The target is a cupin type-2 domain-containing protein from Bacteroidota.

Target sequence: MNFKDIHTNEKDLETKILFTPNDGKAIAIRLANQAILKEHITTVPAFLICISGETLYEDEQGKSILLKNGDFTSIEPNVKHWLKAISESHLLLLK

Starting binder: SNFSYPFLESNEGVRALIRLLEVAQEAAERMRRRGEVSERAYRYLRRLMKAFIAFLRRILEERQ

In silico complex, binder last:
């Protein structure tokens, strides 16, 4: 499985919806080295999986997790969170 | 719901994604038992992952 083939590799943040059964979304995310996904809120719960690379997840409730290959975290609804890629990363977001 | 993405057109890619989702289900269950995800969020994510796996399995069945 090679998530690198999903993206164009032309932007610091790239997202692509892979499929959307039952109004849920599986979203592939690429973050370039040191890229930041700025503060965001999801209105539904989400599950974030690091496919490759290293990405820091932090949120306003004090959660701070370095996600490496195969690592994951849940995202609580209505909690501000942000990501920082410590190295180029590919992630899968389920929401 | 667009099925034209190259990643999803191969049976190998779809099977790999099913395996990843199965691992994610087990991980979410462990997180729930440890109090690392709320019960409400866990129930939502469990249903979501089950729906995703079912969808991907139907794609494989339709390609036989």
């Amino acid at each position: 499985m090679n998530f690198k083939d999903i993206h164009t590799n032309e932007k610091d943040l790239e997202t692509k919806i892979l499929f959307t059964p039952n109004d849920g979304k599986a979203i592939a995310i690429r973050l370039a080295n040191q890229a930041i996904l700025k503060e965001h809120i999801t209105t539904v719960p989400a599950f974030l999986i690091c496919i490759s690379g290293e990405t820091l997840y932090e949120d306003e409730q004090g959660k701070s997790i370095l996600l490496k290959n195969g690592d994951f975290t849940s995202i609580e609804p209505n909690v501000k969170h942000w990501l920082k890629a410590i190295s180029e990363s590919h992630l899968l977001l389920l929401k | 719901s667009n099925f034209s993405y190259p990643f999803l057109e191969s049976n190998e890619g779809v099977r790999a994604l099913i395996r990843l989702l199965e691992v994610a289900q087990e991980a979410a269950e462990r997180m729930r038992r440890r109090g690392e995800v709320s019960e409400r969020a866990y129930r939502y994510l469990r249903r979501l992952m089950k729906a995703f796996i079912a969808f991907l399995r139907r794609i494989l069945e339709e390609r036989q």

All structures and effects on binding described here are a model's predictions, presumably reasonable ones, and none has been measured.

## Trial 1: Arg40→Gln + Leu56→Tyr

In the 64-residue binder, Arg40 makes no lasting contact with the target, while Leu56, farther along the same second helix, rests against the target's Phe19. Predicted affinity decreases sharply, and the variant cannot be placed reliably on the target. Tyrosine may be too bulky or polar beside Phe19, though either substitution could be responsible.

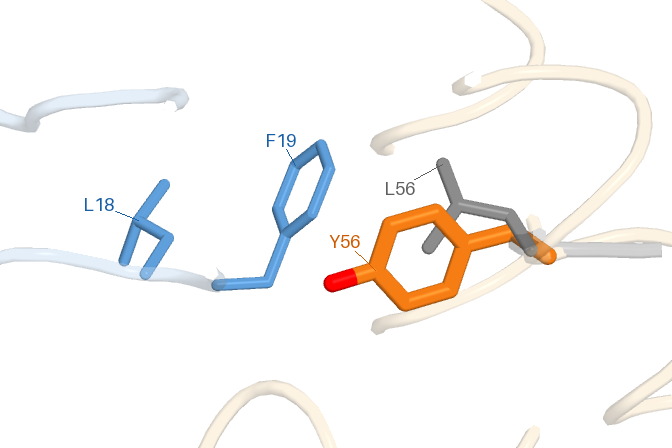
Leu56→Tyr near the target's Leu18 and Phe19, with the old side chain gray, the new one orange and target residues blue. Throughout, dashed lines are the polar contacts of just the one model drawn; the text follows the consensus of the predictions, so the two can differ.

## Trial 2: Leu48→Phe + Leu56→Ile

The binder's Leu48, in the second helix, touches the target's Leu94 and Lys95, and Leu56 touches its Phe19. This pair comes out far behind the starting design in the prediction, with no dependable binding arrangement. Both replacements are hydrophobic, so shape may matter: phenylalanine adds a rigid ring, and isoleucine branches closer to the backbone.

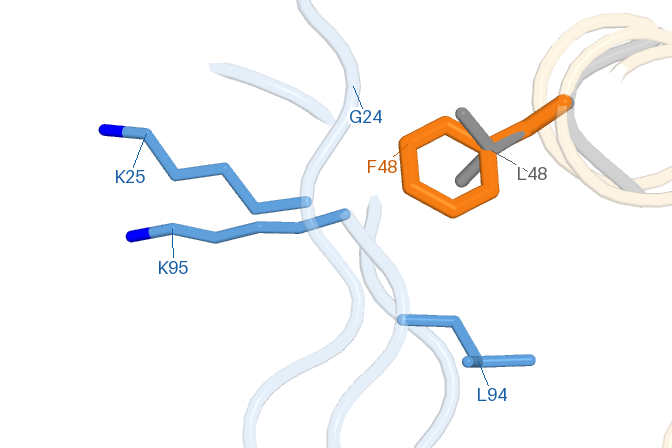
Leu48→Phe, laid onto the earlier design's pose, with the target's Gly24, Lys25, Leu94 and Lys95.

## Trial 3: Leu45→Phe + Met49→His

One helical turn apart, the binder's Leu45 covers the target's Pro45, Ala46 and Phe47, and Met49 meets its Phe47 and Leu94. The modelled interaction gets much weaker.

Phe45 keeps leucine's partners and adds Ser74, but His49 loses Leu94. The binder's Met31 also loses Phe47 and Ser74, and its Ser38 gives up a backbone hydrogen bond to Glu76. The larger ring at 45 may displace its neighbors, while polar histidine probably suits this oily patch poorly.

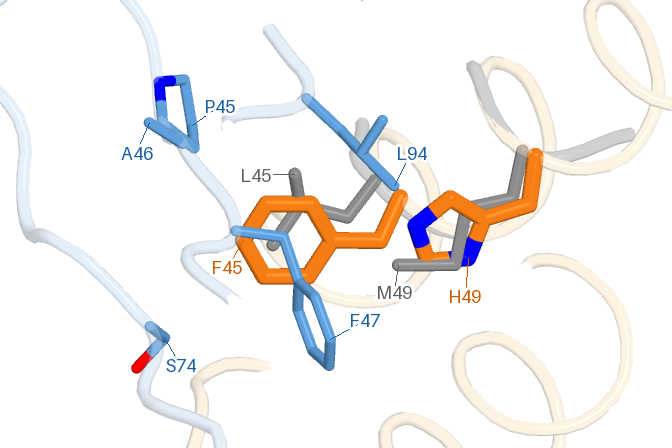
Leu45→Phe + Met49→His with the target's Pro45, Ala46, Phe47, Ser74 and Leu94.

## Trial 4: Met31→Arg + Leu45→Met

From the binder's first helix, Met31 spans the target's Phe47, Phe72, Thr73 and Ser74, and Leu45 reaches the same Phe47 from the second. The substitutions are expected to reduce affinity greatly, and the model finds no convincing complex. Putting a charged arginine against aromatic rings, away from water, could be costly, but the loss of leucine's shape may count too.

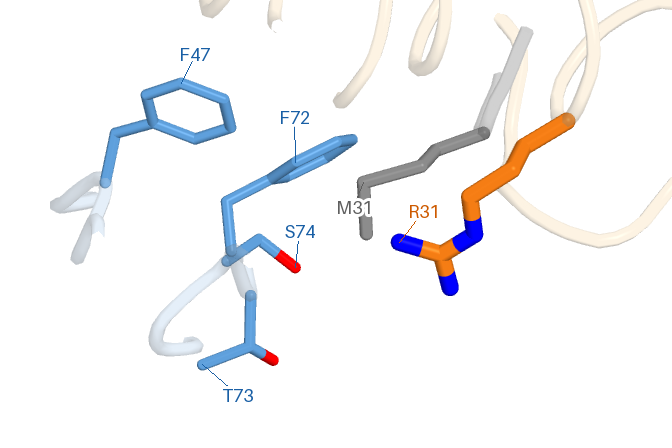
Met31→Arg beside the target's Phe47, Phe72, Thr73 and Ser74.

## Trial 5: Leu45→Ser + Leu56→Val

Both binder leucines give way to smaller residues, one over the target's Pro45, Ala46 and Phe47, the other at its Phe19. Predicted affinity falls steeply, and the binder's position becomes uncertain. Shorter side chains would probably leave gaps at both sites, and serine also replaces a hydrophobic surface with a hydroxyl.

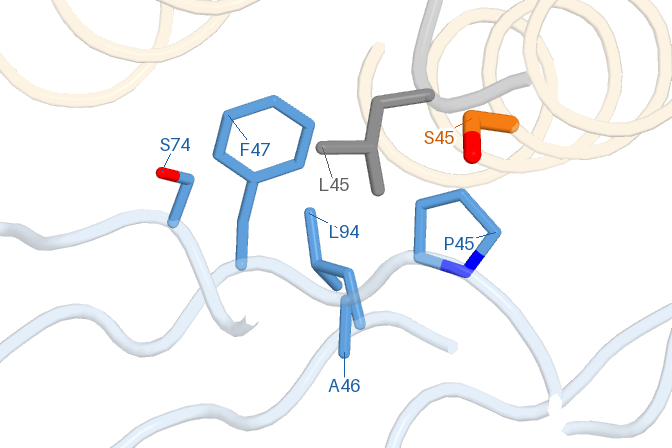
Leu45→Ser with the target's Pro45, Ala46, Phe47, Ser74 and Leu94.

## Trial 6: Phe7→Val + Leu17→Ile

Phe7, in the binder's opening loop, lies against the target's Met1 and Phe3. Leu17, in the first helix, contacts the target's Phe19. In the prediction, the variant finishes far behind.

Val7 keeps Met1 but trades Phe3 for Leu18. Ile17 keeps Phe19 and picks up Met1, which the binder's Ala16 no longer touches. Losing the contact between aromatic rings at position 7 is one plausible cause.

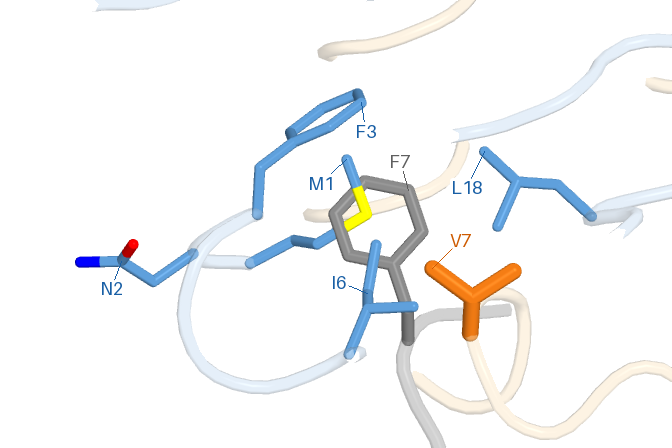
Phe7→Val among the target's Met1, Asn2, Phe3, Ile6 and Leu18.

## Trial 7: Arg40→Tyr + Leu48→Glu

The binder's Arg40 has no regular partner, whereas Leu48 sits against the target's Leu94 and Lys95. A large decrease in affinity is predicted.

Tyr40 reaches the target's Pro45 and Pro77, and Glu48 hydrogen-bonds to the backbone of its Gly24. However, leucine's contacts disappear, and the binder's Ala16, Leu17 and Met31 lose Met1, Phe19 and Phe47, respectively. The new interactions apparently cannot repay that much lost hydrophobic packing.

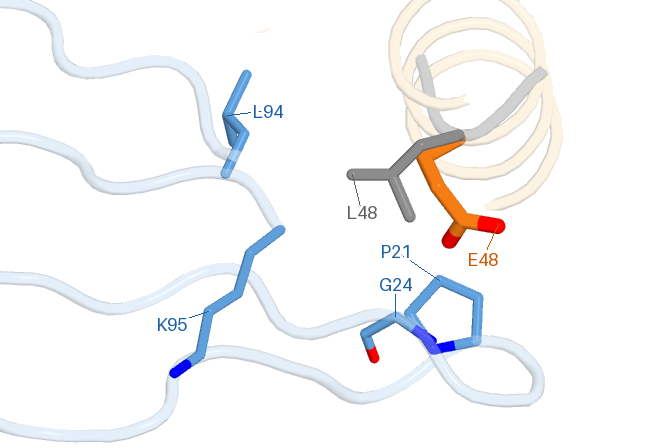
Leu48→Glu near the target's Pro21, Gly24, Leu94 and Lys95.

## Trial 8: Ser1→Tyr + Phe55→Met

Ser1, at the binder's tip, is free of the target, while Phe55 in the second helix leans on the target's Phe19 and Pro21. The computed interaction weakens greatly.

Tyr1 finds no partner, and Met55 keeps both of phenylalanine's. The binder's loop gains a backbone hydrogen bond to Leu18 and a contact with Ile6, but its Leu56 loses Phe19 and its Ala16 loses Met1. A flexible chain may support this region less well than a flat ring.

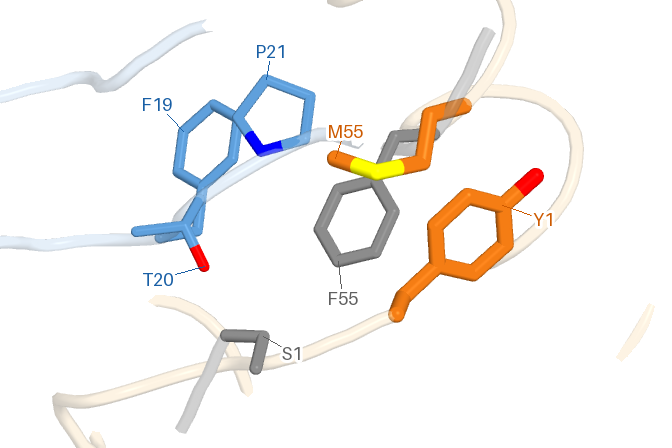
Phe55→Met, from the Ser1→Tyr + Phe55→Met pair, with the target's Phe19, Thr20 and Pro21.

## Trial 9: Ala24→Gln + Phe55→His

Ala24, in the binder's first helix, sits against the target's Phe47, and Phe55 meets its Phe19 and Pro21. The pair is expected to reduce affinity severely, and no trustworthy pose emerges. Glutamine may not fit where a methyl group did, and both substitutions bring polar atoms to nonpolar surfaces.

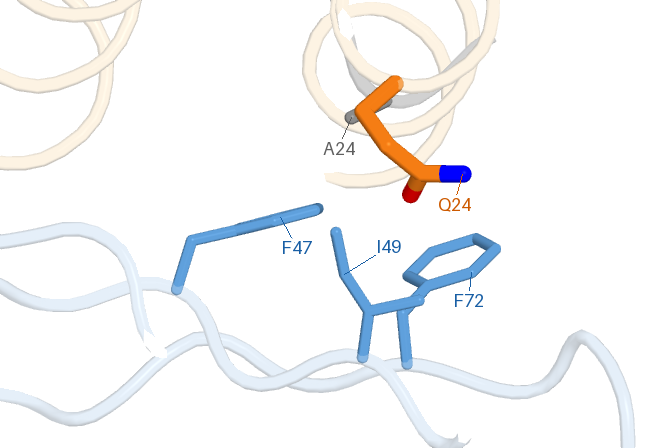
Ala24→Gln near the target's Phe47, Ile49 and Phe72.

## Trial 10: Tyr5→Met + Arg40→Leu

Tyr5, in the binder's loop, touches the target's Lys16 and Leu18 and hydrogen-bonds to the backbone of its Ile17. Arg40 has no stable contact. Predicted affinity decreases clearly, though less than in earlier trials.

Met5 keeps Lys16 and Leu18 but loses the hydrogen bond, and Leu40 engages nothing. That bond may have helped, or removing arginine may affect the binder's own helix.

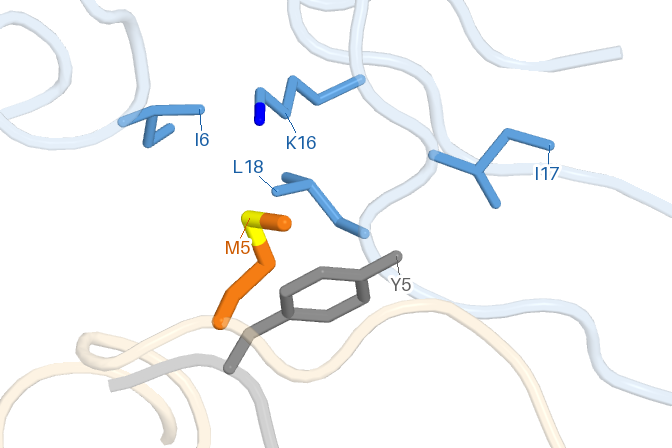
Tyr5→Met with the target's Ile6, Lys16, Ile17 and Leu18.

## Trial 11: Phe3→Tyr + Met49→Phe

The binder's Phe3 is a loop residue without a settled contact, and its Met49 touches the target's Phe47 and Leu94. This variant comes out plainly ahead in the prediction and becomes the running best, carrying both substitutions forward.

Tyr3 grazes the target's Leu18 and Phe19, Phe49 retains methionine's partners, and the binder's Ala16 loses Met1. A rigid, nonpolar ring may fill the space by Phe47 and Leu94 better than methionine or histidine, although Tyr3 could share the credit.

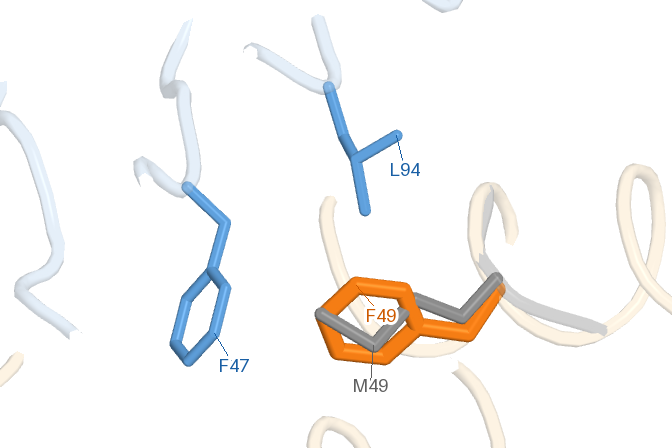
Met49→Phe against the target's Phe47 and Leu94.

## Trial 12: Phe49→Tyr + Phe55→Tyr

Each binder ring gains a hydroxyl: Phe49 at the target's Phe47 and Leu94, and Phe55 at its Phe19 and Pro21. The modelled interaction becomes much weaker than the running best's, with no reliable placement. A buried hydroxyl needs both room and a hydrogen-bond partner, and at least one of these sites probably fails to provide them.

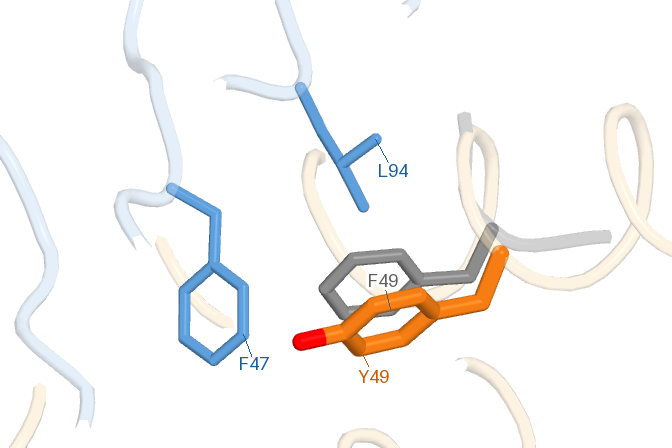
Phe49→Tyr beside the target's Phe47 and Leu94.

## Trial 13: Tyr5→Phe + Leu56→Gln

In the running best, Tyr5 contacts just the target's Leu18, and Leu56 still rests on its Phe19. Predicted affinity drops a long way.

Phe5 adds the target's Ile6 and Lys16, but Gln56 only brushes Phe19, and the binder's Leu17 loses a contact with Met1. The likelier culprit is glutamine, whose polar amide makes a poor cover for an aromatic ring.

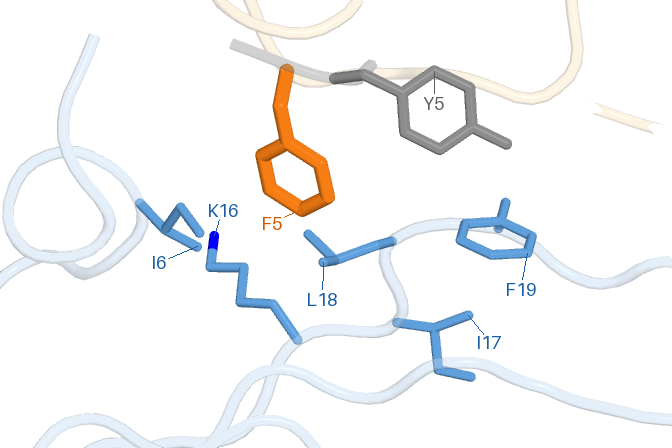
Tyr5→Phe with the target's Ile6, Lys16, Ile17, Leu18 and Phe19.

## Trial 14: Ser4→Glu + Leu48→Glu

Ser4, in the binder's loop, has no consistent partner, while Leu48 adjoins the target's Leu94 and Lys95. The prediction puts this variant far behind and leaves its pose unresolved. Glutamate at 48 has now fared badly alongside different substitutions, suggesting that a nearby lysine does not make up for losing hydrophobic contact.

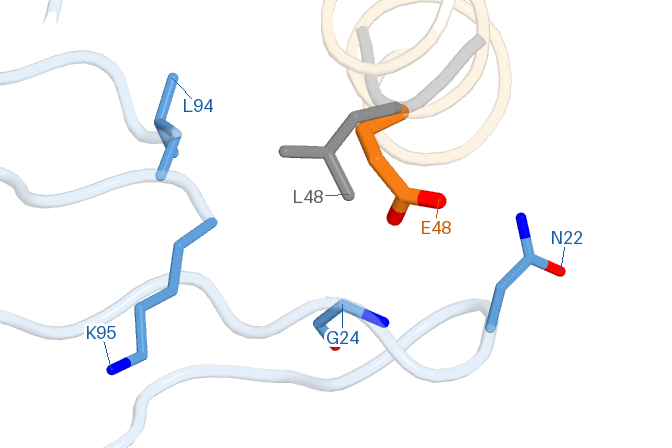
Leu48→Glu near the target's Asn22, Gly24, Leu94 and Lys95.

## Trial 15: Gly13→Asn + Glu26→Ala

Gly13 and Glu26 both lie in the binder's first helix, and neither regularly touches the target. Predicted affinity increases clearly, and both substitutions join the running best.

Asn13 lightly touches the target's Met1, the binder's Ala16 regains that same residue, and Ala26 has no partner. These small changes explain little. The helix may simply be steadier, since glycine is very flexible and alanine favors helices.

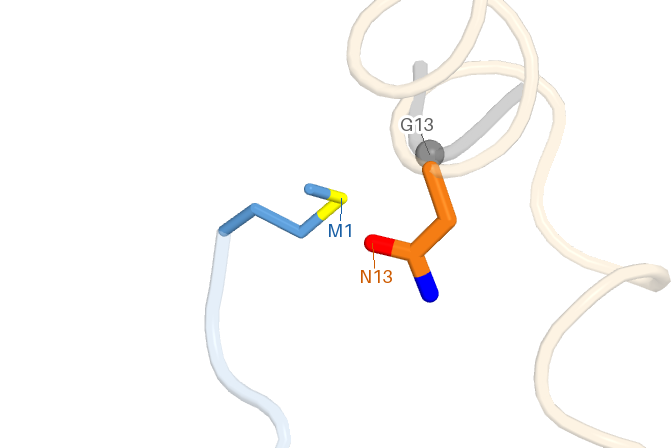
Gly13→Asn next to the target's Met1.

## Trial 16: Tyr3→Glu + Tyr5→Lys

In the binder's loop, Tyr3 now lies against the target's Phe19 and Tyr5 against its Leu18. Predicted affinity stays about the same, and the running best is unchanged.

Neither charged replacement holds a contact with the target, so these tyrosines appear dispensable at this stage. That hints, without proving it, that Phe49 mattered more than Tyr3 in trial 11.

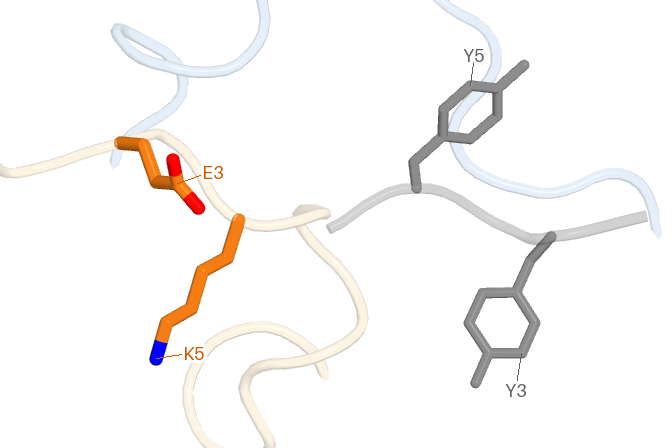
Tyr3→Glu + Tyr5→Lys, with the old binder laid onto the new pose and no target residue close enough to draw.

## Trial 17: Tyr5→Phe + Val37→Ile

The binder's Tyr5 touches the target's Leu18, and Val37, in the loop between the helices, skims its Ser74 and Glu76. The variant comes out roughly level in the prediction, and neither substitution is kept.

Phe5 contacts Lys16, Ile17 and Leu18, while Ile37 stays as peripheral as valine. Phe5 being tolerated here strengthens the suspicion that Gln56 caused the loss in trial 13.

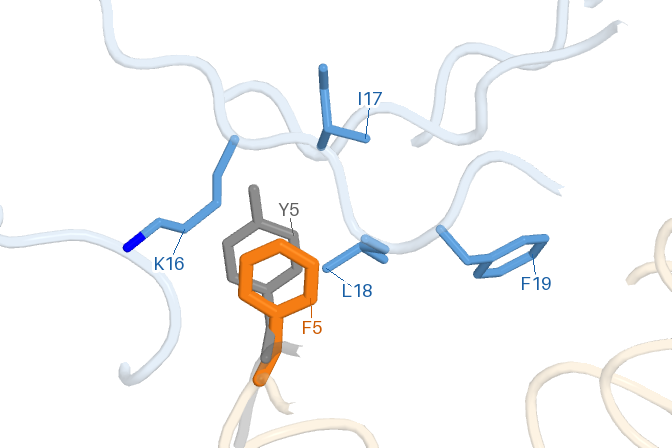
Tyr5→Phe with the target's Lys16, Ile17, Leu18 and Phe19.

## What the predictions favor

The overall best is the design from trial 15, with Phe3→Tyr + Gly13→Asn + Glu26→Ala + Met49→Phe. It comes out far ahead of the start in the prediction, and its interface is modelled with confidence.

Final binder: SNYSYPFLESNENVRALIRLLEVAQAAAERMRRRGEVSERAYRYLRRLFKAFIAFLRRILEERQ

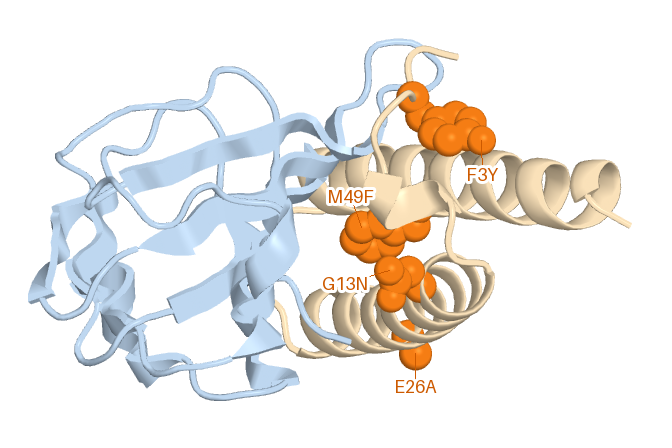
The final complex, with the target pale blue, the binder pale orange and side chains that differ from the start as orange spheres.

The predictions favor closely fitted, nonpolar side chains over the target's Phe19, Phe47 and Leu94. Around Phe47 and Leu94, that means a small Ala24, flexible Met31, leucines at 45 and 48, and phenylalanine at 49. At Phe19 and Pro21 it means Phe55, with Leu56 alongside. The binder's Phe52 bridges Phe19 and Leu94, and its Ser38 hydrogen-bonds to Glu76, but neither was varied.

Toward the edge, the predictions support keeping Phe7 against the target's Met1 and Phe3. Binder positions 3, 5 and 37 look more forgiving, and Asn13 with Ala26 helps despite little direct contact.

Because substitutions came in pairs, these individual preferences remain inferences. Still, the predictions argue against putting charges, amides or hydroxyls on the hydrophobic face, against reshaping the leucines at 45, 48 and 56, and against trading close packing for an extra contact at the rim.